# Editing a minibinder against peptidase M20 domain-containing protein C757.05c

The target is peptidase M20 domain-containing protein C757.05c from Schizosaccharomyces pombe.

Target sequence: GPLNFGYLSWGQHSILEQDSVQLISHQSLLPAGDNLISLHKSLVEIESLGGNEVNVSDFLKSYLESKGLTVELQRVSSNPTVRDNVYAYLGSQRNTKVVLTSHIDTVNPFLPYYIEGDKIHGRGSCDAKSSVAAQIFAMLELMSEGKVQEGDLSLLFVVGEEIDGIGMKTVANKLNADWEVAIFGEPTENKLGVGHKGNFRFDVYAHGKACHSGYPQEGFSAIEFLLRQCVKLMDTDLPKSKLLGPSTINIGTIEGGAAANILAAEAKAEVFIRVAEDIETIRDIAEDLFDTEHSEIKVIQYSPPQYLDYDIPGMDTVVLAYATDIPYLSDRKMKIYLFGPGSIREAHGPNEYVTFSQLFEGLNGYKRMVMYNLR

Starting binder: DKVEIEVTYNGRTYEYYFETPRKAIRFIKMLLRRIAKRGAKEVTITVTSEDPEELERLAEEIKEALEKLGYKSVEITVEGNKVTITAKE

This is the structural model for those sequences.
């Protein structure tokens, strides 16, 4: 081995001093426990994959109580794990004019927290713990500025948005709180979402009668029937929404048959329609084509398009291609906004991140939206 | 010429946008048959088009479709580039 140089330790001291300076500079942007960035870090570091949200719910309860808020945990389920929504407000008035709401679950897989340049990486760092952190600090700052009081503003954080929607469904059915305005957090690049298309997913099962392909008059081809009906669907003019754009049809899979010389006794297609307008009529069209003596339809997903409020002056707007929990509250008489930091393009991927500027711009956006609606 | 159509029935309002009048009338005729099948007693259709001749043609076709479906009171109101058709059983 190399000779041991006693003064190699001075080189190690220099390296440690550089690391300490970098660490000190980095940590001065991440002080413990009481700013937007430290809250965001705490949230992202708590794993809350869909179905396993209890630790982030418990953290939020403790954190928000420490800030002087009244906090209710709403039990959504206990089996196989405890899953609680978090509802927080000032004092004892559970009904508030405005509610800020986001989901606290994340998609798979967990990704560790780290900072690289101006980017904060981690699973949920953008979708939607950026909105959770920004919404919390919007409320805390407005409280400290004396701009909100009991009855003005609440926070609502729900489980399960990315998998089953059970959190917001439970809110809609059982929380028994009234709001005039709801502001939902999702990655919109800090623009007001004007709406999103609906989802109509269904399977088609076609039934025929097998026979040798040389004698087709003795059978009925399930594949031929299904193909003809799918073409009719694709040839159907679906309306465009001025706001949301066109409805689209995707025949995502099609399968059937046993062999080239046998008429197919069975066939199946999986169909996904992104609905811009009038999901009920589109369902009627699909049922006319596929709910027949030769086939049946199985509805997998049926969610109408959502139109949103975007009336806040000076804020840019965007049409969103993704679905949210908003439809669970869409029947209420209230204004509904959609707004949050970061881009959906990176949110579910392996490189999820949000930037520092996006977080602070999101915080300021939420404060602006709250103050506009409290006028 | 692009066509915007708004349809109100059973307390719900739907907005449609079409690239051509042909696509608009084809869809609206199909929609009106389904609305009638659903038992709607009143339907209101508002058509917006920049072409006055196309607007008149669309309104006449919509009125005829409604009458064939059994609506007995079909009224047309014209306001600039918009026509409103209201049908009642």
């Amino acid at each position: 081995g190399p000779l041991n140089f006693g003064y190699l330790s001075w080189g190690q001291h220099s390296i440690l001093e550089q690391d300490s300076v970098q660490l000190i500079s980095h940590q001065s942007l991440l002080p413990a426990g009481d700013n937007l960035i430290s809250l965001h870090k705490s949230l992202v570091e708590i794993e809350s994959l869909g179905g396993n949200e209890v630790n982030v719910s418990d953290f939020l309860k403790s954190y928000l109580e420490s800030k002087g808020l009244t906090v209710e945990l709403q039990r959504v389920s206990s089996n196989p794990t405890v899953r609680d929504n978090v509802y927080a407000y000032l004092g004892s008035q559970r009904n508030t004019k405005v509610v800020l709401t986001s989901h606290i679950d994340t998609v798979n897989p967990f990704l560790p927290y780290y900072i690289e340049g101006d980017k904060i990486h981690g699973r949920g760092s953008c979708d939607a713990k950026s909105s959770v952190a920004a919404q919390i600090f919007a409320m805390l700052e407005l409280m400290s500025e004396g701009k909100v009081q009991e009855g003005d503003l609440s926070l609502l954080f729900v489980v399960g948005e990315e998998i089953d929607g059970i959190g917001m469904k439970t809110v809609a059915n059982k929380l028994n709180a009234d709001w005039e305005v709801a502001i939902f957090g999702e990655p919109t690049e800090n623009k007001l979402g004007v709406g999103h298309k609906g989802n109509f997913r269904f399977d088609v099962y076609a039934h025929g009668k097998a026979c040798h392909s040389g004698y087709p008059q003795e059978g009925f081809s399930a594949i031929e029937f299904l193909l003809r009906q799918c073409v009719k669907l694709m040839d159907t003019d679906l309306p465009k929404s001025k706001l949301l754009g066109p409805s689209t049809i995707n025949i995502g899979t099609i399968e059937g048959g046993a062999a080239a010389n046998i008429l197919a006794a069975e066939a199946k297609a999986e169909v996904f329609i992104r609905v811009a307008e009038d999901i009920e009529t589109i369902r009627d069209i699909a049922e006319d084509l596929f709910d027949t003596e030769h086939s049946e339809i199985k509805v997998i997903q049926y969610s109408p398009p959502q139109y949103l409020d975007y009336d806040i002056p000076g804020m840019d707007t965007v049409v969103l291609a993704y679905a949210t929990d908003i439809p669970y509250l869409s029947d209420r008489k209230m204004k509904i906004y959609l707004f949050g930091p970061g881009s959906i393009r990176e949110a579910h991927g392996p490189n999820e991140y949000v930037t520092f500027s996006q977080l602070f711009e999101g915080l300021n956006g939420y404060k602006r939206m709250v103050m506009y609606n409290l006028r | 010429d692009k066509v915007e159509i708004e349809v109100t029935y059973n307390g719900r309002t739907y907005e449609y946008y079409f690239e051509t009048p042909r696509k608009a009338i084809r869809f609206i005729k199909m929609l009106l048959r389904r609305i009638a099948k659903r038992g709607a007693k009143e339907v209101t259709i508002t058509v917006t088009s920049e072409d006055p001749e196309e607007l008149e043609r669309l309104a006449e076709e919509i009125k005829e479709a409604l009458e064939k479906l059994g609506y007995k009171s079909v009224e047309i109101t014209v306001e600039g580039n918009k026509v409103t058709i209201t049908a009642k059983e």

Every structure and outcome here is a computational prediction about the binding interface, not a measurement.

1. The first variant makes the edits Met30→Ile and Arg33→Glu in the binder's first helix, and the modelled interface deteriorates. Met30 originally rests against the target's Thr281 and Ile285, while Arg33 has no consistent partner. The edited binder cannot be placed reliably, so its contacts offer no explanation. A branched isoleucine may fit poorly, or the glutamate may be repelled by this acidic site. The starting design remains the running best.

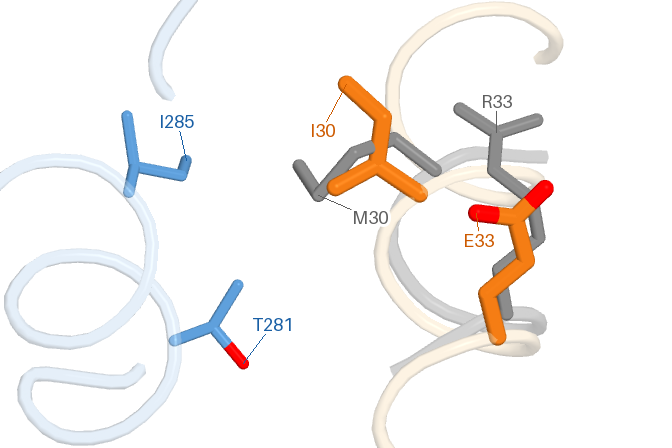
Met30→Ile and Arg33→Glu beside target Thr281 and Ile285, with old side chains in gray, new ones in orange and target residues in blue. In every panel, a dashed line is a polar contact in that particular model; a bond that most other predictions lack is treated as absent in the text.

2. Lys23→Asn and Arg38→Ser, in the same helix, are together predicted to be harmful. In the running best, Lys23 lies against target Asp237, and Arg38 makes a hydrogen bond to target Thr281 and a salt bridge with Asp284. The variant has no dependable pose. Both edits replace a long, positive side chain with a short, neutral one, which plausibly costs both reach and attraction to the target's aspartates.

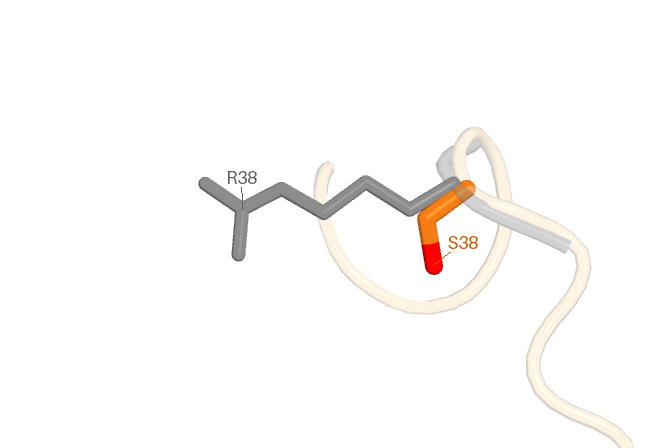
Arg38→Ser, with the old binder laid onto the new pose and no target residue near enough to draw.

3. With Arg22→Glu, Phe27→Trp and Met30→Leu, the modelled interface improves. Along this helix, position 22 has no regular contact before or after, and Leu30 keeps methionine's contact with target Ile285 but gives up Thr281. Position 27 changes most: phenylalanine meets only target Pro239, whereas tryptophan also reaches Leu238, Asp278, Thr281 and Ile285. Its larger ring spans a target loop and the neighboring helix, a likely source of the gain, though no edit is tested alone. This variant becomes the running best.

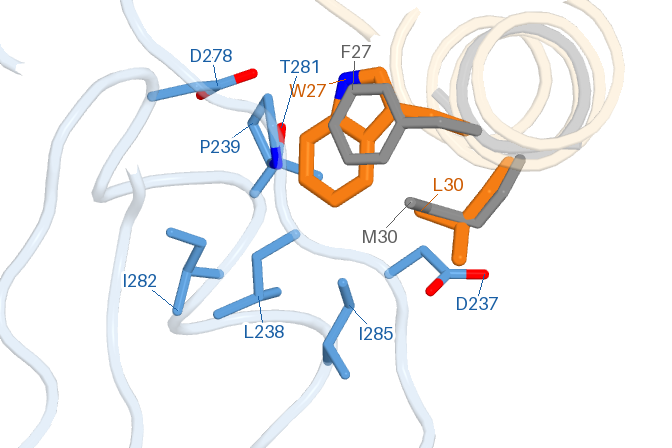
Phe27→Trp and Met30→Leu among target Leu238, Pro239, Asp278, Thr281 and Ile285.

4. The variant with Lys23→His, Trp27→Phe and Leu30→Met is expected to be a much weaker binder. His23 still meets target Asp237, but Phe27 retreats to Pro239 alone, and Met30 contacts Thr281 instead of Ile285. Elsewhere, binder Arg12 and Tyr14 lose their polar links to target Glu280, and binder Tyr17 stops packing against target Lys240. Poorer filling of the space between loop and helix may loosen the wider interface.

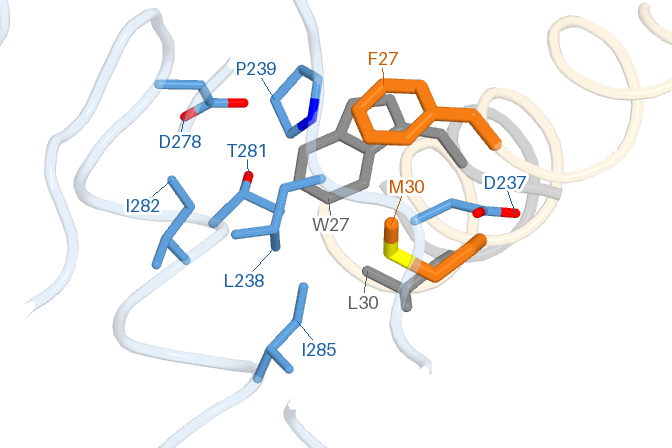
Trp27→Phe and Leu30→Met near target Leu238, Pro239, Thr281 and Ile285.

5. Combining Trp27→Phe, Leu31→Ile and Ile35→Phe is predicted to be severely damaging. These helix edits remove the broadly packed tryptophan, reshape a side chain that touches target Thr281, and add bulk at position 35, which has no stable target contact. No trustworthy pose emerges, and the loss cannot be assigned to any one edit.

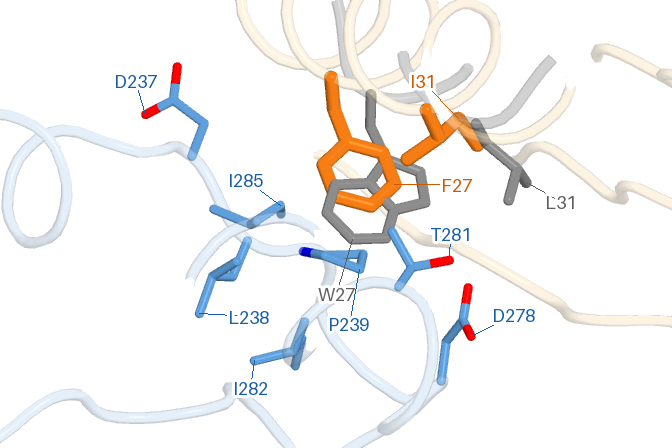
Trp27→Phe and Leu31→Ile with target Pro239, Asp278, Thr281 and Ile285.

6. After Trp27→Met and Leu30→Met, the modelled interface deteriorates sharply. In the running best, both positions touch target Ile285, and Trp27 extends across to the loop. With the methionines, the binder's placement is uncertain. Methionine is hydrophobic but flexible and lacks a flat ring, so nonpolar character alone seems insufficient here.

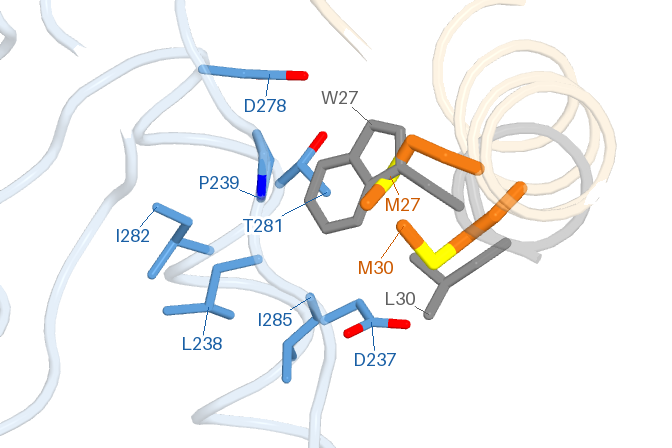
Trp27→Met and Leu30→Met alongside target Leu238, Pro239, Thr281 and Ile285.

7. Trp27→Phe paired with Leu30→Ile is predicted to be very harmful. The complex is too uncertain to show what replaces the old packing around target Pro239 and Ile285. The ring shrinks, and isoleucine branches closer to the backbone than leucine, which generally suits a helix less well. Either could contribute.

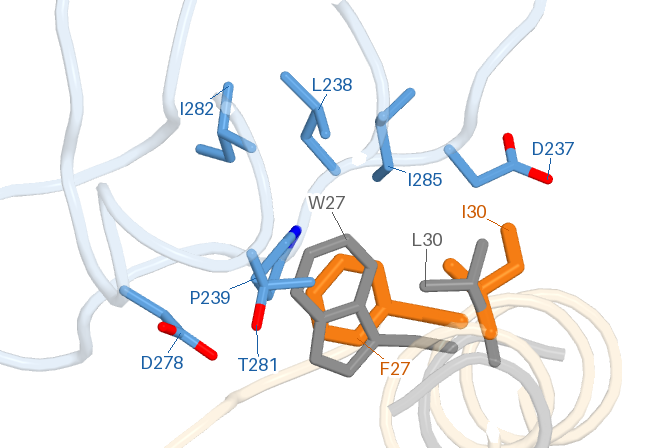
Trp27→Phe and Leu30→Ile next to target Pro239, Thr281 and Ile285.

8. Trp27→Phe with Leu30→Phe is expected to give a far weaker binder. Again, no reliable arrangement takes the place of the contacts that tryptophan and leucine make around target Ile285. Extra aromatic bulk at position 30 apparently does not make up for a smaller ring at 27. Variant 3 remains the running best.

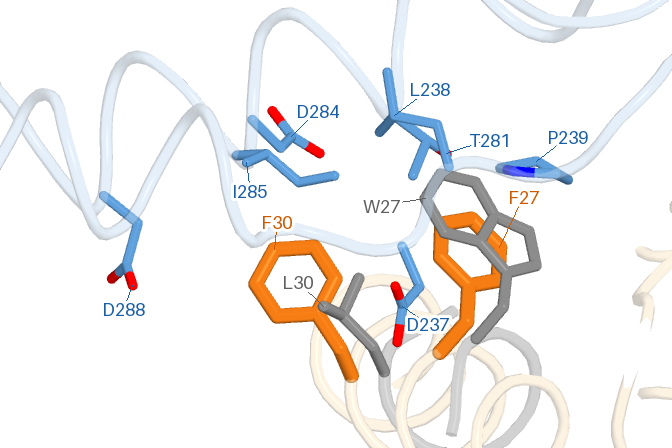
Trp27→Phe and Leu30→Phe with target Pro239, Thr281, Asp284, Ile285 and Asp288.

9. Lys2→Glu, in a loop at the binder's N-terminus, and Glu6→Thr, in its first strand, are predicted to be advantageous. Lys2 has no lasting target contact, but Glu2 forms a salt bridge with target Lys240. Position 6 has no steady partner in either form. Binder Glu4 loses its salt bridge with target Lys242, and binder Glu15 its backbone hydrogen bond to target Glu277. Offering an opposite charge to Lys240 may outweigh those losses, although Thr6 could also help, since threonine suits strands. Both edits join the running best.

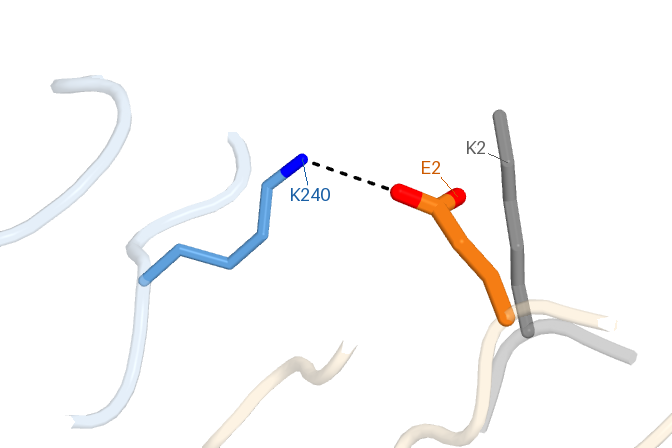
Lys2→Glu beside target Lys240.

10. The single helix edit Arg26→Tyr is predicted to be highly damaging. Arginine forms a salt bridge with target Asp237, while the neutral tyrosine leans on Thr236 instead. Binder Arg34 also loses its packing against target Ile285. Binder Glu4 and Glu15 regain their earlier links, but that is not enough. In this pose, the ring's contact appears to be a poor trade for the charge pair.

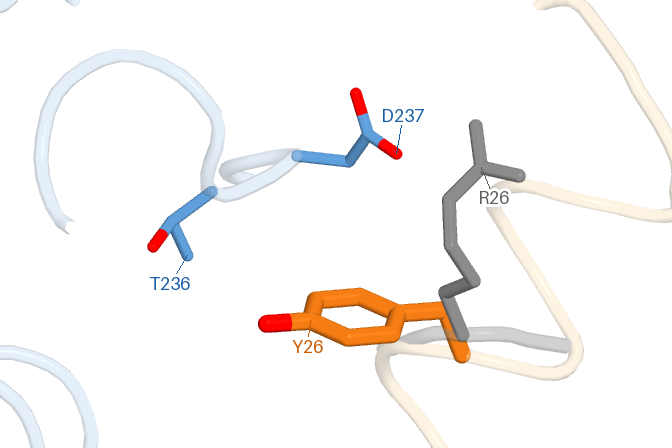
Arg26→Tyr next to target Thr236 and Asp237.

11. When Arg12→Glu, Arg26→Tyr and Leu30→Ile are made together, the modelled interface deteriorates greatly. Beforehand, Arg12 in the second strand pairs with target Glu280, Arg26 pairs with Asp237, and Leu30 only grazes Thr236 and Ile285. The variant finds no convincing pose. Losing those salt bridges, and putting a negative charge near Glu280, is a plausible cause. Variant 9 stays the running best.

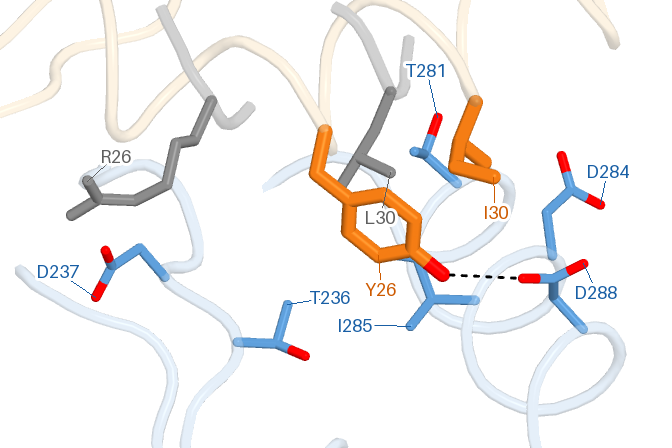
Leu30→Ile and Arg26→Tyr among target Thr236, Asp237, Ile285 and Asp288.

12. Ala24→Ser, Arg26→Tyr and Trp27→Phe, all in the first helix, are together predicted to be helpful. The binder shifts on the target. Tyr26 gives up arginine's salt bridge but now lies against target Thr236, Ile285 and Leu289 and hydrogen-bonds to Asp288. Phe27 keeps tryptophan's contacts with Pro239, Thr281 and Ile285, exchanging Leu238 for Asp278. Ser24 just brushes target Asp237, where alanine had no regular contact. Binder Phe18 gains packing against target Asp237 and Leu238, and binder Glu19 gains a backbone hydrogen bond to Asp237, while binder Arg12, Tyr14 and Leu31 lose contacts with target Glu280, Asp278 and Thr281, respectively. The new seating probably explains why edits from earlier, poorer variants are useful here. Ser24 cannot be singled out, because the two ring edits are never paired without it. All three carry forward.

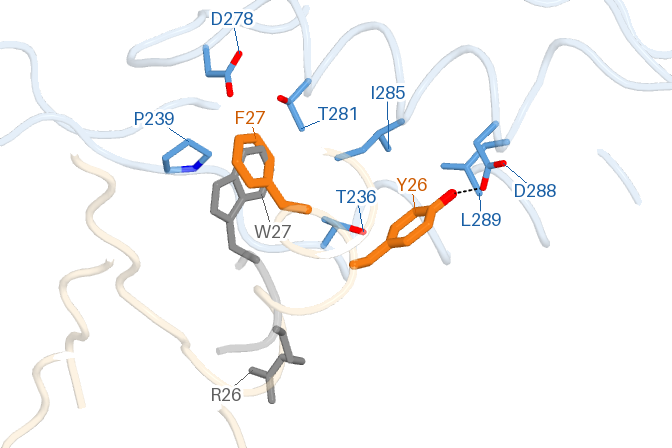
Trp27→Phe and Arg26→Tyr with target Thr236, Pro239, Asp278, Thr281, Ile285, Asp288 and Leu289.

13. A variant carrying Phe18→Arg and Tyr26→Phe is expected to be a much weaker binder. Phe18, in the second strand, covers target Asp237, Leu238 and Pro239 in the running best, and a flexible, charged arginine may be a poor substitute on that surface. Phenylalanine at 26 lacks the hydroxyl that bonds to target Asp288. With no reliable pose, the two effects cannot be separated, and neither edit is kept.

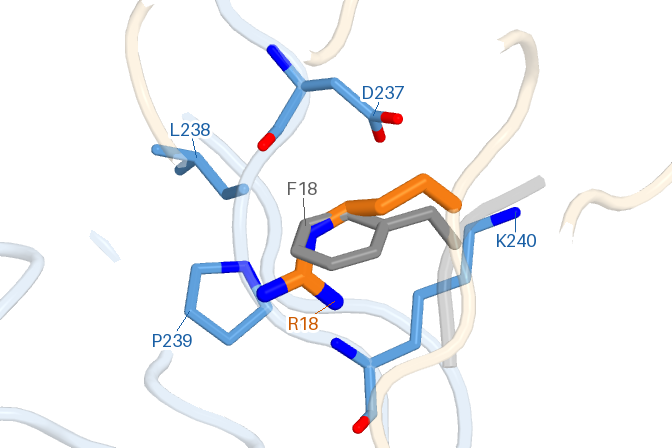
Phe18→Arg beside target Asp237, Leu238, Pro239 and Lys240.

14. With Phe27→Tyr alone, the modelled interface deteriorates. Tyrosine retains phenylalanine's contacts, adds target Leu238 and hydrogen-bonds to Asp278, and binder Tyr17 gains a hydrogen bond to target Lys242. However, binder Tyr16 loses its own bond to Asp278, and binder Lys23 comes away from target Asp235 and Asp237. The added hydroxyl may compete for an already satisfied partner and disturb the surrounding fit.

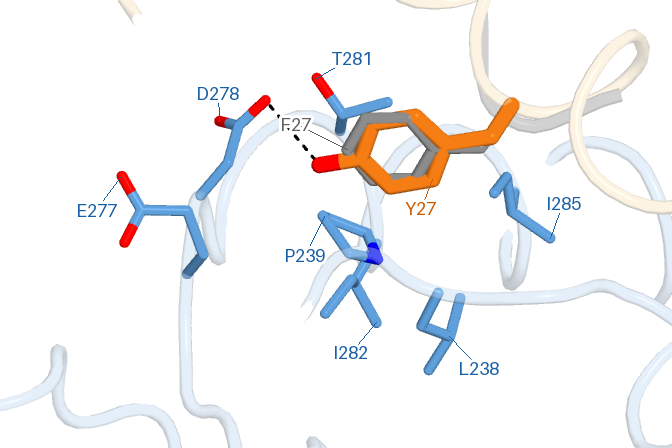
Phe27→Tyr among target Leu238, Pro239, Asp278, Thr281 and Ile285.

The best design overall is variant 12, which is expected to be a far stronger binder than the starting design and has a confidently predicted interface. It carries Lys2→Glu, Glu6→Thr, Arg22→Glu, Ala24→Ser, Arg26→Tyr and Met30→Leu, with position 27 back at its original phenylalanine.

Final binder: DEVEITVTYNGRTYEYYFETPEKSIYFIKLLLRRIAKRGAKEVTITVTSEDPEELERLAEEIKEALEKLGYKSVEITVEGNKVTITAKE

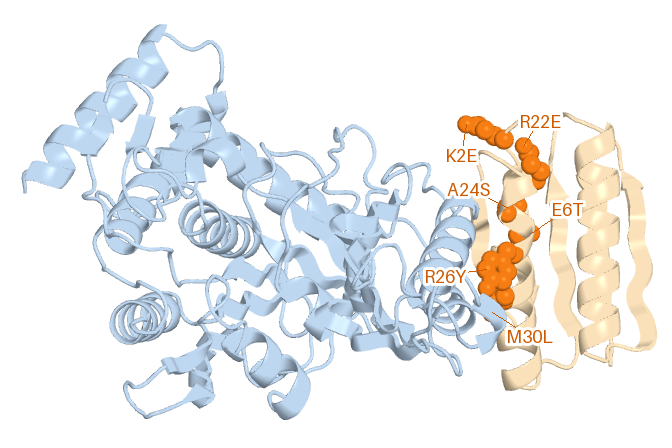
The whole final complex, with the target in pale blue, the binder in pale orange and side chains that differ from the start as orange spheres.

The predictions favor a binder that covers both the target loop from Thr236 to Lys242 and the helix from Glu280 to Leu289. Aromatic side chains carry much of this interface: binder Phe18 sits on the loop, Phe27 spans target Pro239 and Ile285, and Tyr16 and Tyr26 combine packing with hydrogen bonds to target Asp278 and Asp288, respectively. Leucine at binder position 30 adds packing on the helix, while binder Tyr17, Glu19, Thr20 and Lys23 hold the loop through hydrogen bonds involving the backbone.

Around that center, the models favor complementary charge, with binder Arg33, Arg34 and Arg38 facing the acidic helix and Glu19 facing target Lys240. They disfavor variants that strip positive side chains from the acidic surface, replace the ring at 18 or 27, or put isoleucine at 30, though these edits always come with others. A hydroxyl on Phe27 is disfavored on its own. Positions 26 and 27 are best chosen together: the predictions prefer arginine with tryptophan in the earlier pose, and tyrosine with phenylalanine, alongside Ser24, in the shifted one.